Antibody Fv variants against a GCN5-related N-acetyltransferase

The target was a GCN5-related N-acetyltransferase from Bacillota, possibly a single domain of it: MFHLTILDAICQLASEFTDTVGIGVGLNANYGKAQRLYVKHGFIPDGSGVWYRGCSLPVGAKAYNDDELALYFTKKL

Starting Fv (heavy chain H: and light chain L:, each numbered sequentially; target residues carry no prefix): VH: QVQLVQSGAEVKKPGASVKVSCKAFGYNFLKHAMHWVRQAPGQGLEWVGWISLRYGKTNYAQKFQGRVTMTRDTSISTAYMELSRLRSDDTAVYYCARPYGPDQGLDIWGQGTMVTVSS VL: DIQMTQSPSSVSASVGDRVTIACRASESVDDYLNWYQQRPGKAPQLLIYAASTLQSGVPSRFSGSGSGTDFTLTINSLQPEDFATYYCQQHYSTEWTFGGGTKLEIK

Folding the sequences together gives this model.
């Protein structure tokens, strides 16, 4: 509930300036609730794949499952 | 011909700001971070931070937090580093450098930009 | 942050010599350790990544070894163009750090 209120306000404000809003979301288990929240609010992956420390992570490459391992989402407003 | 080309030398007074540019050629600009590394005269290398060129996320060394701002203009494949409230000990050559993928070794470096801070 | 200590700070050697440069991390960096060469007046160049993997185009006389906290760069059969300063650098933590450098002088 608390997070939903903030996310709704951010999307309402952004809709005055843009058609799309984006967010990076961590992949490890500490971000599971955030991942579910964003999906429930209509965010979907932007199609760019997995990112690690500012770089696109190539297929077959290694990375730690730490807080820098992320997937980016977008929502059309 | 993968390369990074930086803006020219700058001379600044204490308290001013400097903005250094780094234009990328010959590779997919958006798939790599851009790092900034500086080197004071006669000294070693010091990491300043990186920026995600696709998403604009930044990670700054704690020493520079609050004084450094990294940005980019994706339409011209150019990264920027701005350092504010300059002091004489900010005198250094500032390099931009690209990390190689998940290994994050800095495999392509710009030629460096000398920034001199003097009264 | 993770402190990187290089030794020696400088070394003099002759063409054809074998030179070893040490790098020690204050805590484990696994194999997240890079080596760079910087010739006078030039930008650094990546020599070795992942502690022991040669960057493309780097001569085979260069080698890296180690993991965790203790790392070594070795140059076999030193050449005149190897006259440079060498830096180790860790990227295990979110704050990257470089060693202080080792200046290699040819006597």
């Amino acid at each position: 509930m608390f997070h939903l209120t903030i996310l709704d306000a951010i999307c309402q404000l952004a809709s005055e300036f843009t058609d799309t809003v984006g967010i990076g979301v961590g992949l490890n288990a500490n971000y599971g609730k955030a991942q579910r929240l964003y999906v429930k609010h209509g965010f979907i992956p932007d199609g760019s794949g997995v990112w690690y420390r500012g770089c696109s992570l190539p297929v077959g490459a290694k990375a730690y499952n730490d807080d820098e391992l992320a997937l980016y989402f977008t929502k059309k407003l | 011909q993968v390369q990074l080309v930086q803006s020219g030398a700058e001379v600044k007074k204490p308290g001013a700001s400097v903005k250094v540019s780094c234009k990328a050629f010959g590779y997919n600009f958006l798939k790599h971070a851009m790092h900034w590394v500086r080197q004071a005269p006669g000294q070693g290398l010091e990491w300043v931070g990186w920026i995600s060129l696709r998403y604009g996320k930044t990670n700054y060394a704690q020493k520079f937090q609050g004084r450094v701002t990294m940005t980019r203009d994706t339409s011209i494949s150019t990264a920027y580093m701005e350092l504010s409230r300059l002091r004489s000990d900010d005198t250094a050559v500032y390099y931009c450098a690209r990390p190689y993928g998940p290994d994050q070794g800095l495999d392509i470096w710009g030629q460096g930009t000398m920034v001199t801070v003097s009264s | 942050d993770i402190q990187m200590t290089q030794s020696p700070s400088s070394v003099s050697a002759s063409v054809g010599d074998r030179v070893t440069i040490a790098c020690r991390a204050s805590e484990s960096v696994d194999d997240y350790l890079n080596w760079y060469q910087q010739r006078p007046g030039k930008a650094p160049q990546l020599l070795i990544y992942a502690a022991s993997t040669l960057q493309s185009g780097v001569p085979s006389r260069f080698s890296g070894s180690g993991s965790g906290t203790d790392f070594t760069l070795t140059i076999n059969s030193l050449q005149p163009e190897d006259f440079a300063t060498y830096y180790c650098q860790q990227h295990y933590s979110t704050e990257w750090t470089f060693g202080g450098g080792t200046k290699l002088e040819i006597k």

Every structure and binding outcome described here was computed rather than measured.

1. H:Tyr55 to Ile with H:Lys57 to Asp scored below the starting design. The tyrosine had hydrogen-bonded to Asp46 and Ser48 and lain against Trp51 and Tyr72, whereas isoleucine only grazed Tyr72. H:Asp57 gave up the salt bridge to Glu68. New contacts from H:Arg54 to Asp46 and Tyr72 apparently did not compensate.

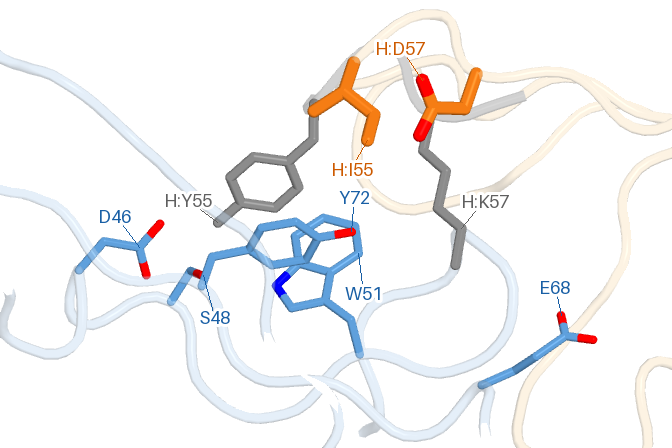
H:Tyr55 to Ile and H:Lys57 to Asp near Asp46, Ser48, Glu68 and Tyr72, with old side chains gray, new ones orange and target residues blue. In every panel, a dashed line is a polar contact in that particular model; a bond that most other predictions lack is treated as absent in the text.

2. Predicted affinity was far lower with H:Ser52 to Lys, H:Pro99 to Gly and L:Tyr32 to Asp. The original residues had brushed Gly54 and rested against Cys55 and Tyr64, respectively. The mutant could not be placed reliably, so crowding by lysine and the loss of ring packing remained only possible causes.

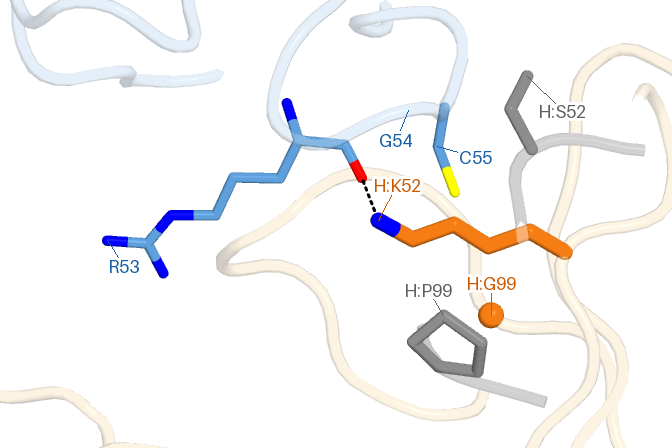
H:Ser52 to Lys and H:Pro99 to Gly beside Arg53, Gly54 and Cys55.

3. With H:Tyr55 to Phe and L:Ser93 to Gly, the modelled interface deteriorated. Phenylalanine still met Trp51 and Tyr72 but lacked the hydroxyl that had bonded to Asp46 and Ser48. That loss was the likelier cause, since L:93 stayed marginal to Arg53, and it seemed to outweigh a new salt bridge between H:Arg54 and Asp46.

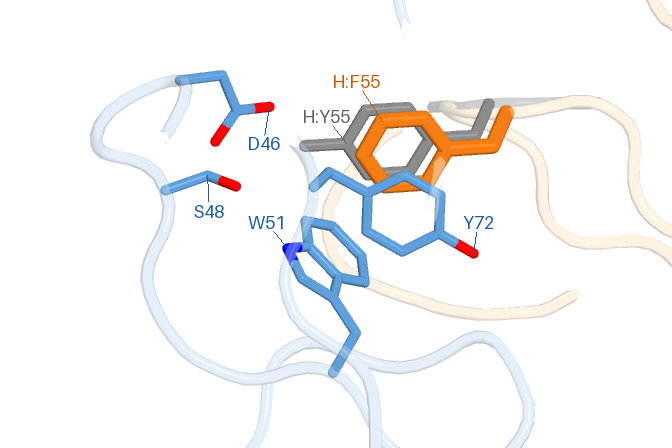
H:Tyr55 to Phe among Asp46, Ser48, Trp51 and Tyr72.

4. H:Tyr55 to Trp and L:Tyr92 to Trp gave lower predicted affinity. L:Trp92 preserved the backbone hydrogen bond to Arg53 and the contact with Tyr64, and H:Ser52 settled against Gly54. H:Trp55 covered Asp46, Trp51 and Tyr72 without the tyrosine's hydrogen bonds, suggesting that a larger ring could not replace them.

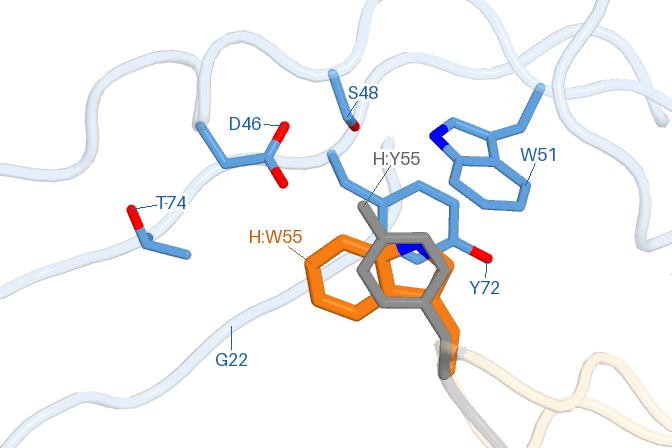
H:Tyr55 to Trp with Asp46, Ser48, Trp51 and Tyr72.

5. The mutant combining H:Lys31 to Gln, H:Tyr55 to Met and L:Tyr92 to Ala scored far below the running best. It yielded no dependable binding geometry. H:Lys31 had contacted Ser56, and removing aromatic rings from both the Trp51 and Tyr64 patches at once probably left too little support.

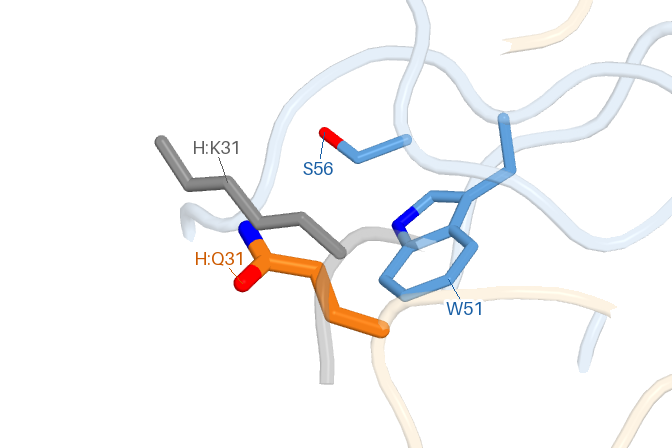
H:Lys31 to Gln with Trp51 and Ser56.

6. After H:His32 to Thr, H:Ser52 to Arg and H:Tyr55 to Ile, the modelled interface deteriorated sharply. The Fv's placement became uncertain. H:His32 had only skimmed Gly54 and Cys55, so a bulky arginine beside Gly54 and the missing tyrosine contacts were the more plausible causes.

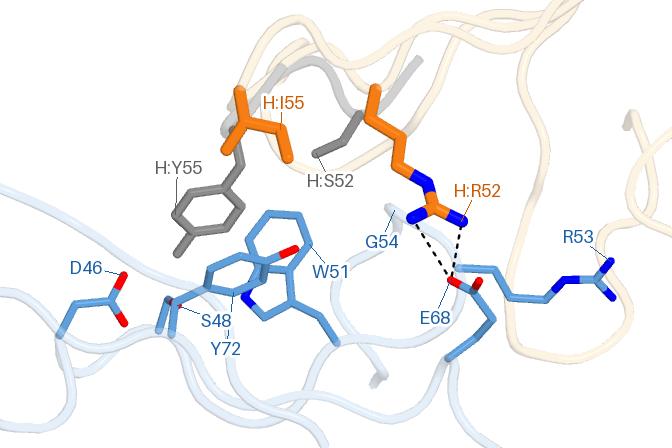
H:Tyr55 to Ile and H:Ser52 to Arg near Asp46, Trp51, Gly54 and Tyr72.

7. H:Tyr55 to Asp, L:Tyr92 to Arg and L:Ser93 to Asp left predicted affinity about level. H:Asp55 lost the contacts with Asp46, Ser48 and Trp51 but hydrogen-bonded to Tyr72, while H:Arg54 engaged Asp46 and Tyr72. L:Arg92 kept the backbone bond to Arg53 and added a hydrogen bond to Tyr64; L:Asp93 stayed peripheral. Gains may have balanced losses, and the starting design remained the running best.

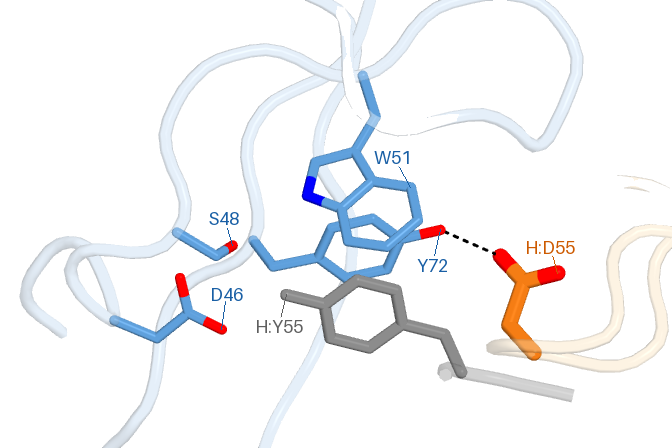
H:Tyr55 to Asp among Asp46, Ser48, Trp51 and Tyr72.

8. A mutant carrying H:Lys31 to Tyr, H:Arg54 to Lys and L:Thr94 to Arg scored on a par with the running best and was not kept. The backbone hydrogen bond from H:31 to Ser56 survived, as did the contact of H:54 with Trp51. L:Arg94 formed a salt bridge with Glu68, yet the combination showed no net benefit.

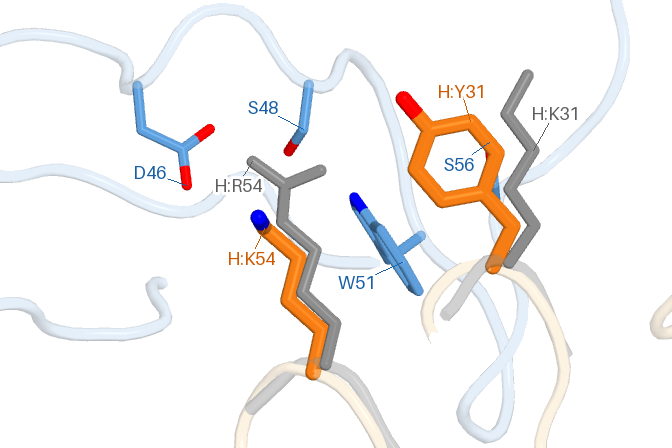
H:Lys31 to Tyr and H:Arg54 to Lys near Asp46, Trp51 and Ser56.

9. With H:Gly101 to Ser and L:Thr94 to Arg, the modelled interface improved, and this mutant became the running best. Glycine had only brushed Cys55, whereas serine rested against Pro58. H:Asp103 gained a hydrogen bond to the Lys62 backbone and H:Ser52 closed on Gly54, although H:Pro99 eased away from Cys55. L:Arg94 hardly reached Arg53 or Glu68 here, which pointed to better seating of CDR-H3, but neither substitution was tested alone.

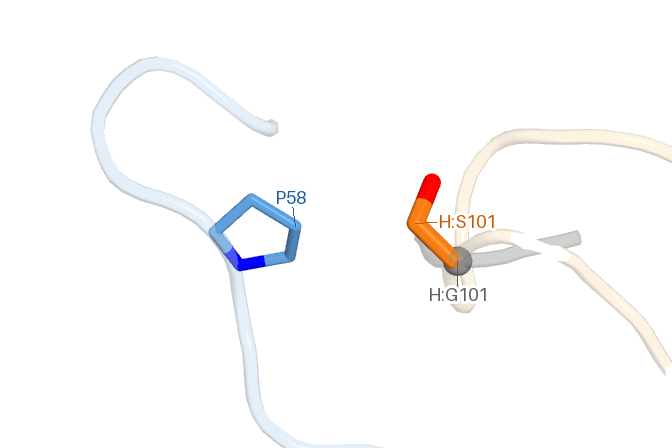
H:Gly101 to Ser beside Pro58.

10. H:Ala33 to Glu with H:Asp103 to Tyr made predicted affinity much lower. No trustworthy complex emerged. Alanine had fitted against Gly54, bonded backbone to backbone, probably leaving little room for glutamate. Tyrosine may also have disrupted the hold of H:Asp103 on Ala61 and the Lys62 backbone.

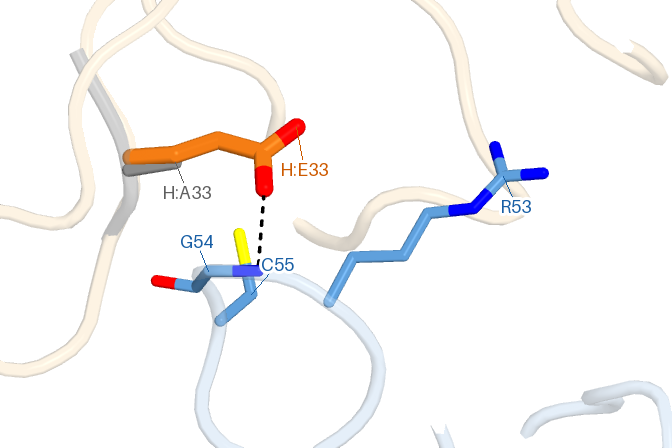
H:Ala33 to Glu beside Arg53, Gly54 and Cys55.

11. H:Tyr55 to Asn, paired with H:Ser101 to Gly, scored far below the running best. The prediction did not settle on a binding mode. The substitutions removed both the ring that lay on Trp51 and Tyr72 and the side chain that met Pro58, presumably weakening separate parts of the interface together.

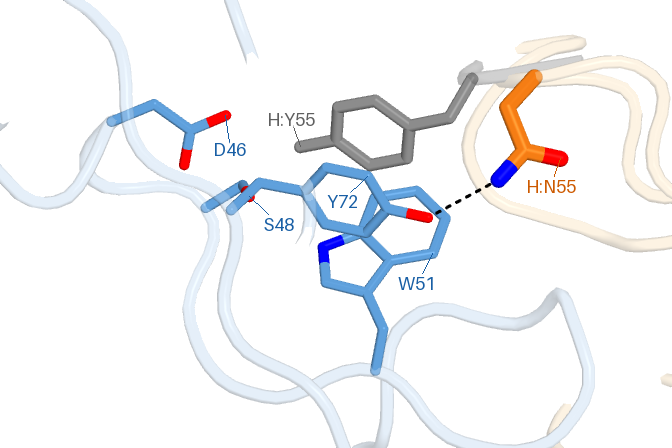
H:Tyr55 to Asn among Asp46, Ser48, Trp51 and Tyr72.

12. Following H:Pro99 to Phe, H:Pro102 to Tyr and L:His91 to Glu, the modelled interface deteriorated. H:Phe99 pressed against Cys55, H:Tyr102 exchanged Cys55 for Arg53 and Lys62, and L:Glu91 kept the backbone bond to Arg53. Polar contacts appeared elsewhere with Glu68, Ser56 and Arg53. However, H:Ala33 and H:Asp103 lost their hydrogen bonds and H:Lys31 its packing, suggesting that the larger rings displaced the loops from the target backbone.

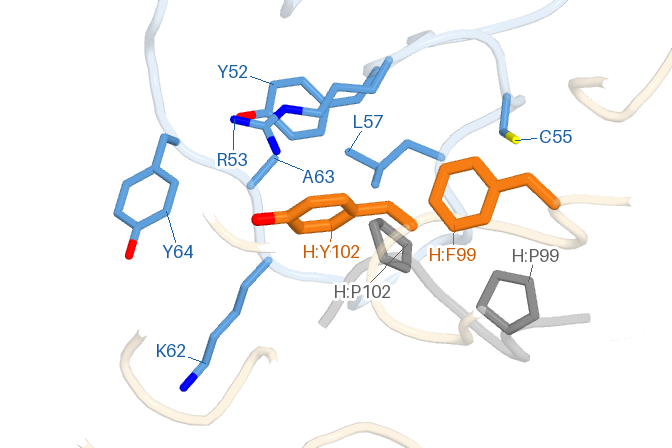
H:Pro102 to Tyr and H:Pro99 to Phe near Tyr52, Arg53, Cys55, Leu57 and Lys62.

13. For H:Trp50 to Gly, H:Tyr55 to Asn and H:Ser101 to Phe, predicted affinity was far lower. The complex was too uncertain for contacts to be read. Glycine removed the indole that had covered Arg53 and Gly54, asparagine replaced another aromatic contact, and phenylalanine may have crowded Pro58.

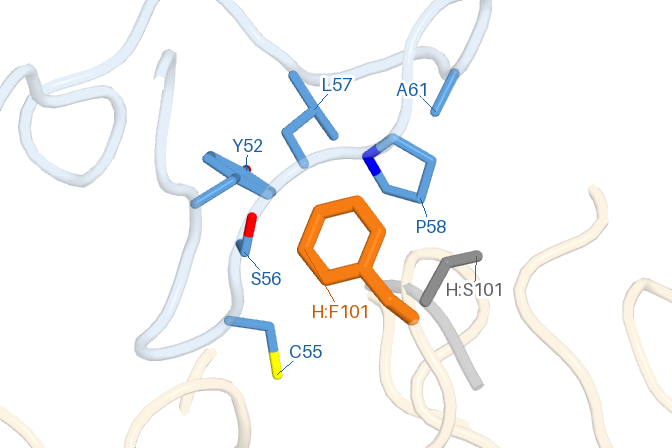
H:Ser101 to Phe near Cys55, Ser56, Leu57 and Pro58.

14. H:Lys31 to Glu and H:Arg54 to His together scored below the running best. Contacts with Ser56 and Trp51 persisted, but histidine lost the salt bridge that H:Arg54 made to Asp46 in this background. Reduced positive charge near that aspartate was a plausible explanation.

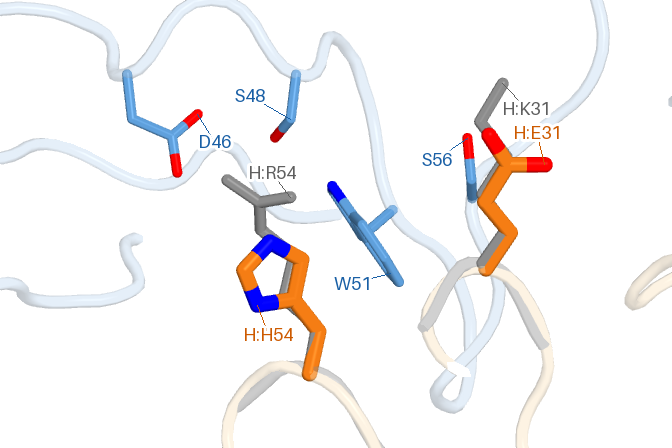
H:Lys31 to Glu and H:Arg54 to His near Asp46, Trp51 and Ser56.

15. H:Asn59 to Arg, L:Tyr32 to Pro and L:Ser93 to Thr gave higher predicted affinity, and all were carried forward. Asparagine had scarcely reached Glu68, whereas the longer, positively charged arginine formed a salt bridge with it. This was the likeliest source of the gain, though not isolated, since L:Pro32 still met Tyr64 and L:Thr93 remained marginal to Arg53.

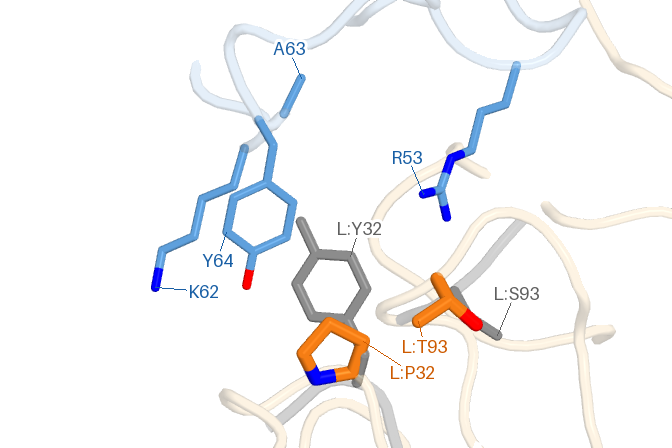
L:Tyr32 to Pro and L:Ser93 to Thr near Arg53, Lys62, Ala63 and Tyr64.

16. With H:Ser52 to Val, L:Asp30 to Glu and L:Arg94 to Gly, the modelled interface deteriorated severely. Valine added contact with Trp51, but L:Glu30 lost the hydrogen bond to Tyr64. Glycine removed the salt bridges that L:Arg94 had by then formed with Asp67 and Glu68, and H:Asp103 came away from Ala61 and Lys62. The polar losses probably outweighed the added packing.

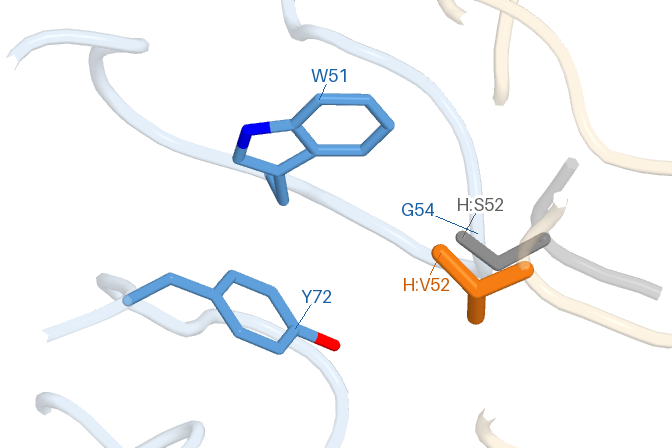
H:Ser52 to Val with Trp51, Gly54 and Tyr72.

17. The combination of L:Pro32 to Trp, L:His91 to Tyr and L:Thr93 to Ser scored above the running best and replaced it. Proline had met only Tyr64, while the broad indole spread across Tyr52, Lys62, Ala63 and Tyr64. That coverage probably explained the gain, despite L:Asp30 losing its packing against Tyr64. L:Tyr91 retained the backbone bond to Arg53, and L:Ser93 stayed peripheral.

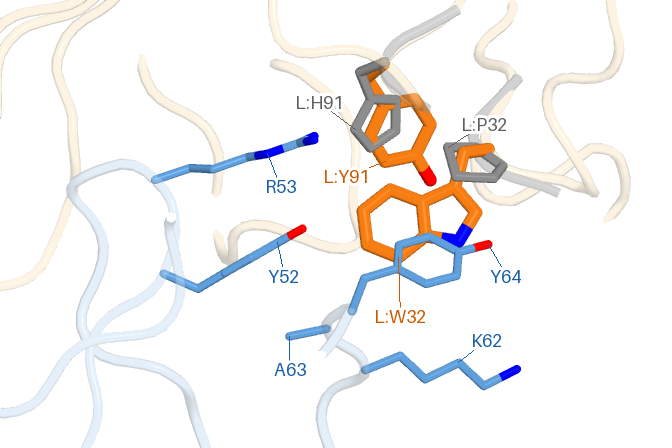
L:Pro32 to Trp and L:His91 to Tyr near Tyr52, Arg53, Lys62, Ala63 and Tyr64.

18. H:Ser52 to Thr with H:Pro99 to Leu lowered predicted affinity. Threonine added a hydrogen bond to the Gly54 backbone, and leucine, like proline, only grazed Cys55. However, H:Ala33 lost its own backbone bond to Gly54 and H:Lys31 its packing against Ser56, suggesting that the extra bulk shifted CDR-H1.

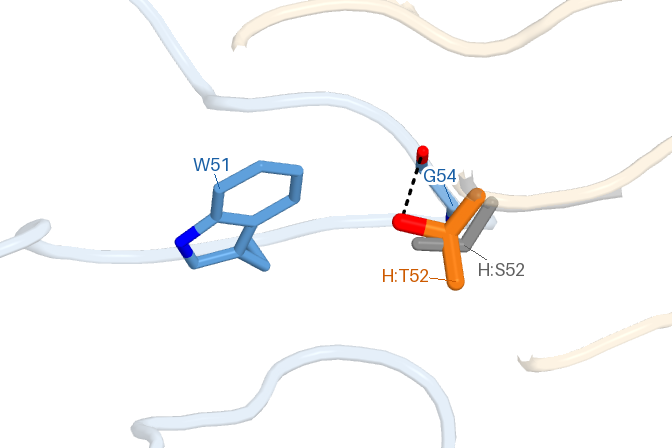
H:Ser52 to Thr beside Trp51 and Gly54.

Mutant 17 was the best overall and scored far above the start, with a confidently predicted interface. Its net substitutions were H:Asn59 to Arg, H:Gly101 to Ser, L:Tyr32 to Trp, L:His91 to Tyr and L:Thr94 to Arg.

Final sequence: VH: QVQLVQSGAEVKKPGASVKVSCKAFGYNFLKHAMHWVRQAPGQGLEWVGWISLRYGKTRYAQKFQGRVTMTRDTSISTAYMELSRLRSDDTAVYYCARPYSPDQGLDIWGQGTMVTVSS VL: DIQMTQSPSSVSASVGDRVTIACRASESVDDWLNWYQQRPGKAPQLLIYAASTLQSGVPSRFSGSGSGTDFTLTINSLQPEDFATYYCQQYYSREWTFGGGTKLEIK

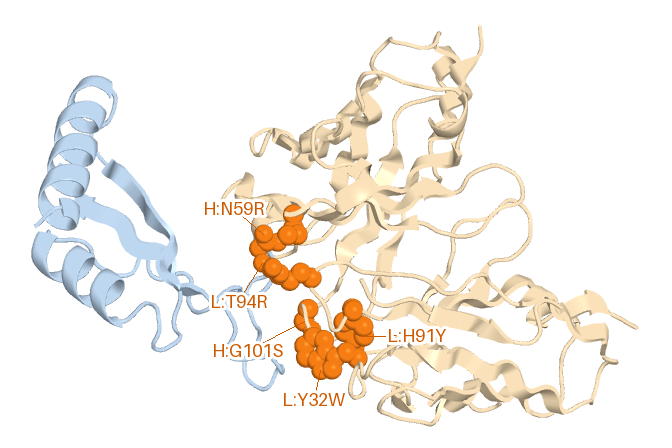
The final complex, with the target pale blue, the binder pale orange and side chains that differ from the start as orange spheres.

The predictions favored a close fit along the target loop from Arg53 to Ser56, held by backbone hydrogen bonds from H:31, H:Ala33, L:91 and L:92 and covered by H:Trp50. They favored tyrosine at H:55, whose ring and hydroxyl suited the mixed aromatic and polar patch around Trp51 and Asp46; only aspartate, alongside other substitutions, kept pace. Elsewhere they preferred a broad aromatic at L:32 near Tyr64, aspartate at L:30, and positive side chains at H:54 near Asp46 and at H:59 and L:94 near Glu68. In CDR-H3, compact H:Ser101 and H:Pro102 met Pro58 and Leu57, while H:Asp103 bonded to the Lys62 backbone.

The predictions disfavored mutants that enlarged H:Ala33, H:Ser52 or H:Pro99, stripped several aromatic contacts at once, or traded established hydrogen bonds for extra packing. Because every mutant combined substitutions, these preferences for individual positions remained inferences.